The target was a DUF1492 domain-containing protein from Lachnoanaerobaculum.

Target sequence: MTAKEYLRQLKTLDCLIKAKELEKERLISLAEKVSVSLSEKVQGGSGGGAENAIVDSVDLEKEITADIKKLVELLEEARGFINKLDNERYKAVLSMRYISDMTFETIADTMHYSLGTIHNLHARGLKEFDKVFSEKK

Starting nanobody, numbered sequentially along the chain: EVQLVESGGGLVQPGRSLTLSCAASGFISGNLQMGWYRQAPGKQRELVAAISSGGTNYADSVKGRFTISRDNAKNSIYLQMNSLRPEDTALYYCARVHYNHGRWFAFYWGQGTQVTVSS

Backbone model:
């Protein structure tokens, strides 16, 4: 796995978690709509569609929790690699980009650099990160 | 290997105060998001308070009575519990937390410290 692929896992996993949260919200909403349509029924066991949506949402919550734990572990590991870099500006750019999930524009505004300077620091920072990551220490 | 150690629990009378402490080790301090949960007998573990760089969060049942704080230099968090009630009786856990999509997720639990509020 390349250093760039490793760092992109953080964003990919966060996007997956967001997608699962939206799916869970949809399942809960569907269950609520069925319950409202059947509001005069005795609760418990009378609406198979609502019950299936509730079960699916519980299973999805377990997946989300496991994915969140993995994301936190990857963030701590990636932070550890970034902290091994010698150049403080490389550390700052990589941390803002991959740990804090900031856009290059926001990083440039924060550091008071041009966007071009940030892209240059990012590219140089990734080369140094690749050396540290390849040691796997 | 994150280690969380709670302390400060005990038996107290209603209306009194306690301070819980939680020391975190095995991780780099500074930007940890931390929280307190509690579990009464026969009930699910529930969030009591959480602290992050963006501020604090409290369960409705403890707002105005409990205060979470942190000392980043000691990698520790505290829970000041005032005006204690019998319903605050529970095992209190320190946890590493993460805020995501409008809610808190908890990891790296401590062993817990018992708080008992009774006459």

All structures and binding outcomes here came from computed predictions, not measurements.

## Candidate 1: H101Y

H101Y replaced a CDR3 histidine that lay against target K18 and E21. The variant was predicted to lose affinity relative to the starting design, which remained the reference. It could not be placed reliably on the target, so a poor fit of the larger ring was only a guess.

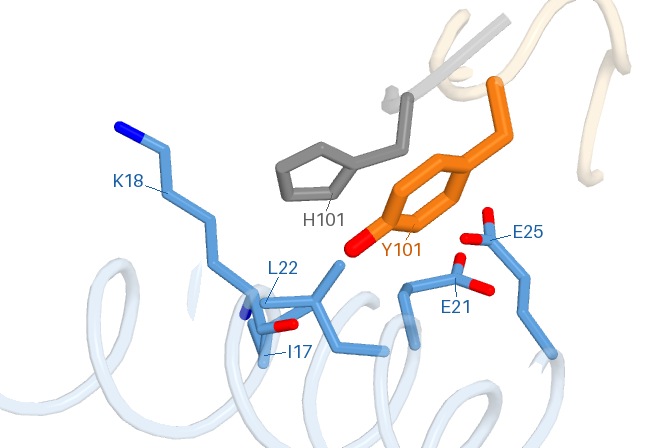
H101Y laid onto the reference pose near target K18 and E21, with the old side chain gray, the new one orange and target residues blue. The close-ups each come from a single predicted structure, whose polar contacts are dashed; only those that persist from model to model count as bonds in the text.

## Candidate 2: R103Y

The binder was changed by R103Y, at a CDR3 arginine that formed salt bridges with target E21 and E61, close to the like-charged K24. What followed was weaker predicted binding. No dependable pose emerged, but a neutral tyrosine presumably could not replace the charge pairing.

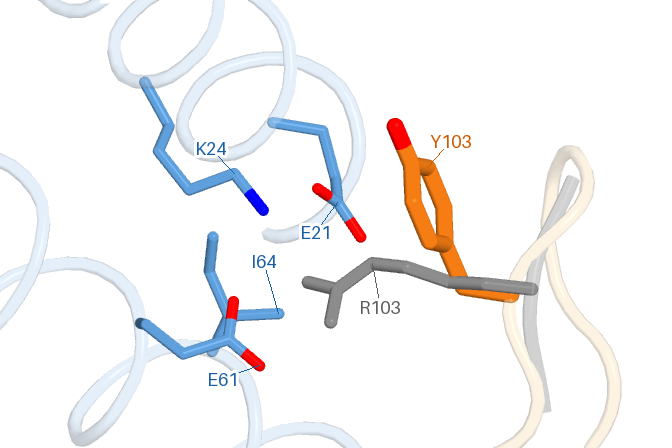
R103Y laid onto the reference pose beside target E21, K24 and E61.

## Candidate 3: R103N

R103N put a short amide in place of the same arginine between the target's glutamates. Predicted binding went down. The pose was again uncertain; with both an aromatic and a small polar residue falling short, the site probably needed arginine's charge and reach.

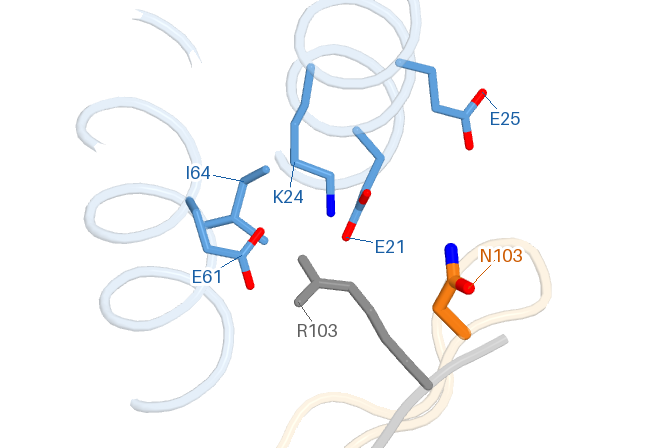
R103N near target E21, K24 and E61.

## Candidate 4: I28N + H98W

I28N + H98W changed a CDR1 isoleucine that grazed target N83 and a CDR3 histidine that rested on target V72. The variant was expected to keep about the affinity of the reference, and neither mutation was carried forward.

W98 spread across target I68, V72 and L75, while N28 made no lasting contact. Binder L32 took over from F27 against target E76. The broader packing brought no net benefit, though the two mutations could have masked each other.

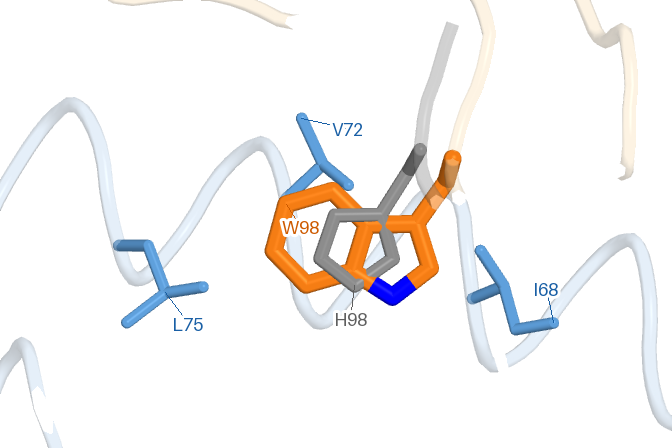
H98W beside target I68, V72 and L75.

## Candidate 5: F107T

The binder was changed by F107T, removing a CDR3 ring that covered target I68, K69 and V72. Modelled binding was impaired. There was no trustworthy pose to inspect, but threonine was probably too small and polar to cover the two aliphatic residues and the lysine's hydrocarbon stem.

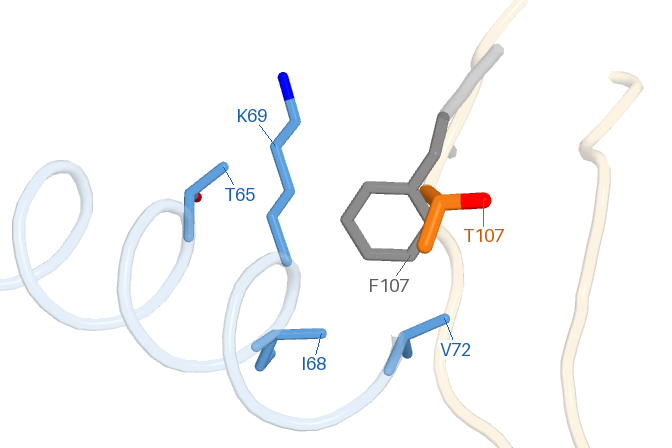
F107T near target I68, K69 and V72.

## Candidate 6: H98Y

H98Y exchanged the histidine on target V72 for tyrosine. Predicted binding went up sharply, and this candidate became the reference.

Y98 contacted target I68, L71, V72 and L75, a hydrophobic patch running over successive helical turns, and binder N100 gained a hydrogen bond to target D14. The longer, less polar side chain likely buried this patch better than histidine had.

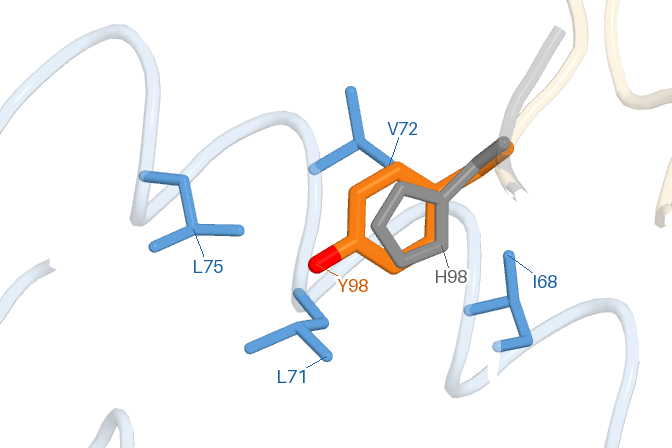
H98Y beside target I68, L71, V72 and L75.

## Candidate 7: Y98L

Y98L put leucine in place of the tyrosine spanning that patch. The variant was predicted to lose affinity, so Y98 stayed. Leucine kept target I68 and V72 but missed L71 and L75, suggesting that hydrophobicity alone was not enough without the ring's reach.

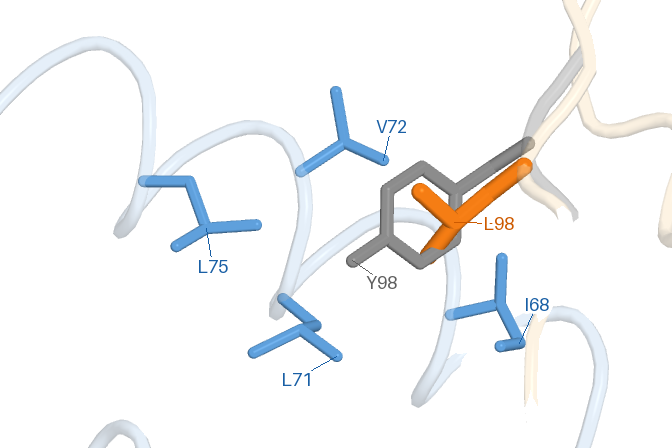
Y98L beside target I68, L71, V72 and L75.

## Candidate 8: F27Y

The binder was changed by F27Y, at a CDR1 residue with no consistent target contact in the current reference. There was essentially no net effect on computed binding, and F27 was retained. Y27 lay against target E76, and binder Y108 gained a hydrogen bond to target E73. These peripheral contacts may have been worth little more than the water they displaced.

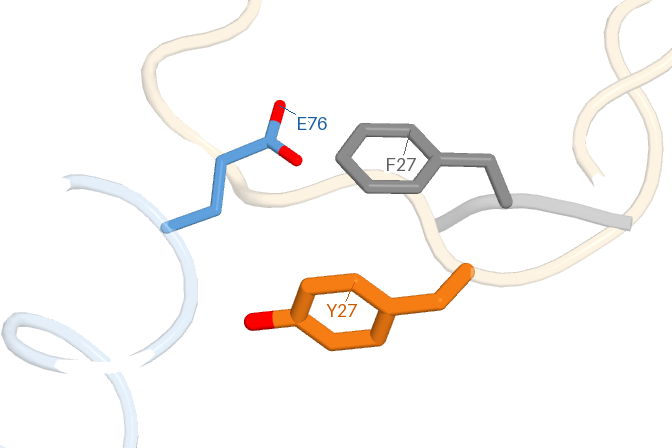
F27Y near target E76.

## Candidate 9: R103W

R103W substituted tryptophan for the arginine still paired with target E21 and E61. Predicted binding fell steeply. The complex had no well-defined pose, but the result fitted the other replacements here: all removed the positive charge, and the bulky indole may also have been hard to accommodate.

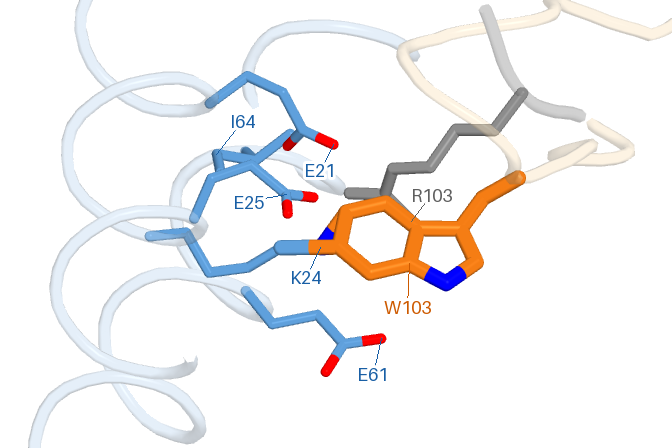
R103W near target E21, K24 and E61.

## Candidate 10: F105I

F105I trimmed a CDR3 side chain that sat on target I64 and I68. The variant was predicted to gain affinity and became the reference, now carrying H98Y + F105I.

I105 touched only target I68. Binder N100 switched its hydrogen bond from target D14 to E21, binder H101 lost its own bond to D14, and binder Y98 lost contact with target L75. The contacts did not readily explain the gain; perhaps the smaller side chain let the loop settle more comfortably.

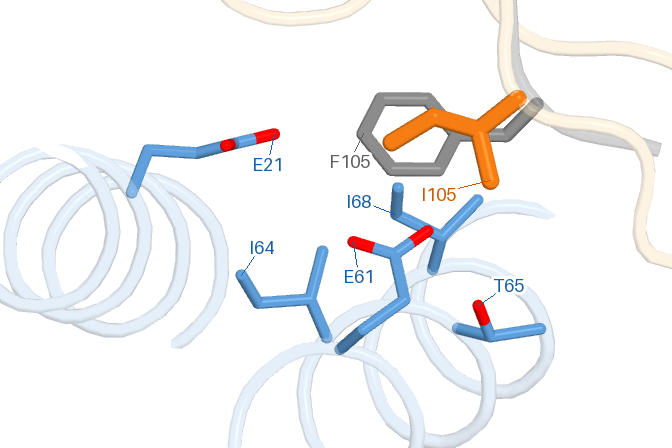
F105I near target E21, I64 and I68.

## Candidate 11: N100Y + W104Y

The binder was changed by N100Y + W104Y, both in CDR3. N100 had hydrogen-bonded to target E21 and leaned on E21 and I68, whereas W104 had no stable target contact. What followed was a large drop in predicted binding, and the reference stood.

Y100 hydrogen-bonded to target D14 and to the backbone of D14 and K18, and touched I17, E21 and I68. Y104 remained unengaged. Binder Y108 gained a hydrogen bond to target K69, while binder Y98 lost target L71. So plausible an interface did not account for the drop, and neither mutation could be blamed alone.

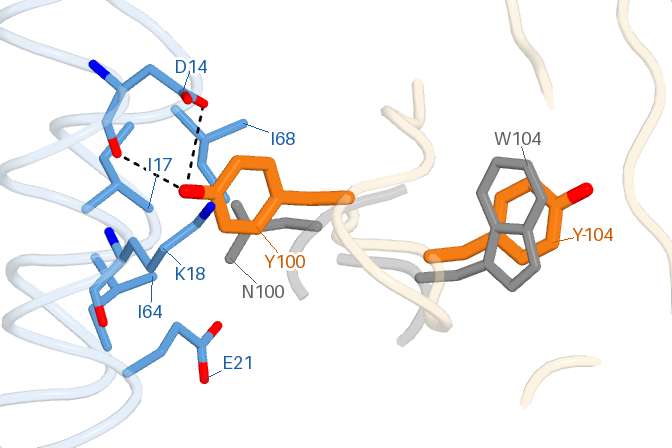
N100Y + W104Y with target D14, I17, K18, E21 and I68.

## Candidate 12: I105V + Y108A

I105V + Y108A shortened two CDR3 residues, the isoleucine on target I68 and a tyrosine without a regular partner on the target. Computed binding went up, and both mutations entered the reference.

V105 still touched target I68, A108 made no persistent contact, and binder H101 regained its hydrogen bond to target D14. Reduced bulk may have helped seat the loop, but the contribution of each mutation was unresolved.

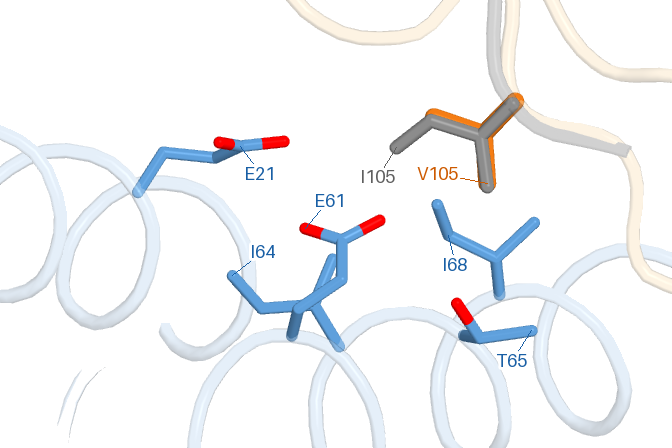
I105V near target I64, T65 and I68.

## Candidate 13: I28T

I28T altered the CDR1 isoleucine, which now only brushed target E76. The variant was predicted to keep roughly the same affinity and was not adopted. T28 had no sustained contact, consistent with this position contributing little.

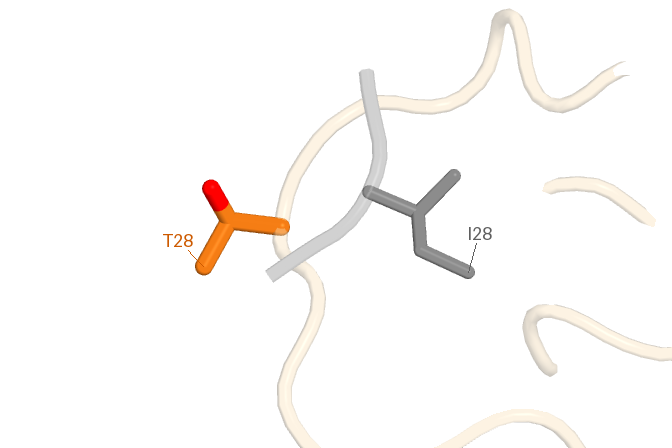
I28T with the old binder laid onto the new pose and no target residue close enough to draw.

## Candidate 14: R96N

The binder was changed by R96N, at the CDR3 arginine that formed a salt bridge with target E76. Predicted binding weakened, so R96 stayed. N96 did not engage the target, and although binder F27 and S29 now lay against E76, their packing apparently could not make up for the lost charge pair.

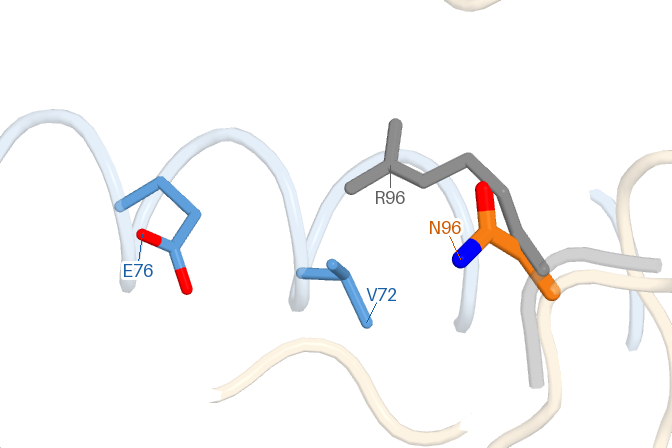
R96N near target V72 and E76.

## Candidate 15: F107M

F107M replaced the ring over target I68, K69 and V72 with methionine. Modelled binding went down sharply, leaving the reference unchanged. No reliable pose was obtained. Since both threonine and a flexible hydrophobic chain fared worse, phenylalanine's broad, rigid face was probably what mattered.

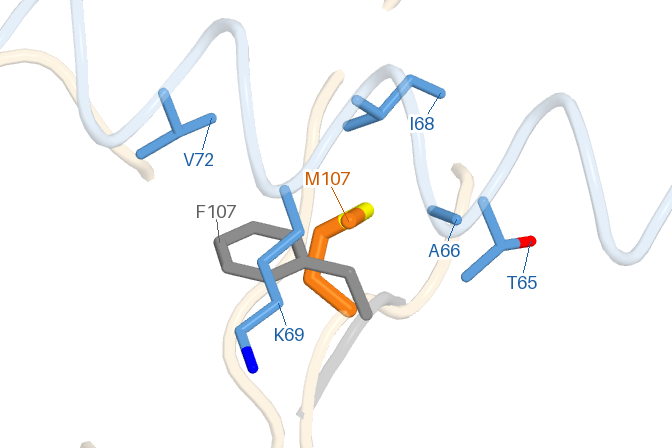
F107M laid onto the reference pose beside target I68, K69 and V72.

## The final design and the target's preferences

The best design was candidate 12, which differed from the start by H98Y + F105V + Y108A. It ranked far above the start in predicted binding, though its interface was modelled with only moderate confidence.

Final sequence: EVQLVESGGGLVQPGRSLTLSCAASGFISGNLQMGWYRQAPGKQRELVAAISSGGTNYADSVKGRFTISRDNAKNSIYLQMNSLRPEDTALYYCARVYYNHGRWVAFAWGQGTQVTVSS

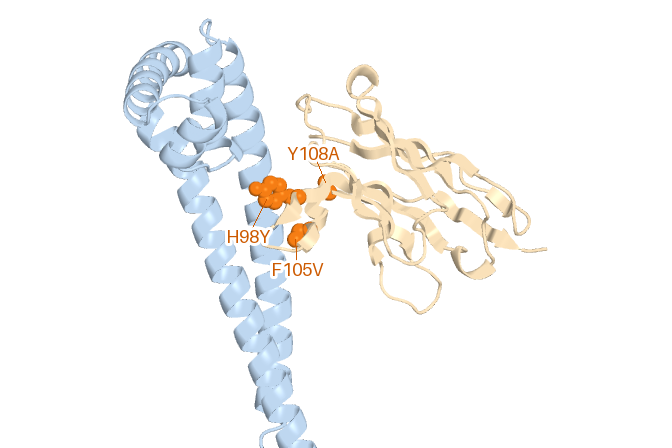
The whole final complex, with the target pale blue, the binder pale orange and side chains that differ from the start as orange spheres.

CDR3 carried nearly the whole interface on the target's helices, with CDR1 adding N31 against target R79. At the hydrophobic centre, the predictions favored two binder aromatics: Y98 over target I68, L71 and V72, and F107 over target I68, K69 and V72. Beside them, binder position 105 did better with a smaller, branched aliphatic residue on target I68 than with phenylalanine.

On either flank they favored arginine, with binder R96 paired to target E76 and binder R103 to target E21 and E61. They also supported keeping the binder's compact polar N100 and H101, which hydrogen-bonded to target E21 and D14, respectively.

The predictions argued against neutral replacements for either arginine, histidine or leucine at 98, loss of the ring at 107, tyrosine at 101, and the pair N100Y + W104Y. Mutations at binder positions 27 and 28 offered no evident benefit, and extra contacts alone were a poor guide to better predicted binding.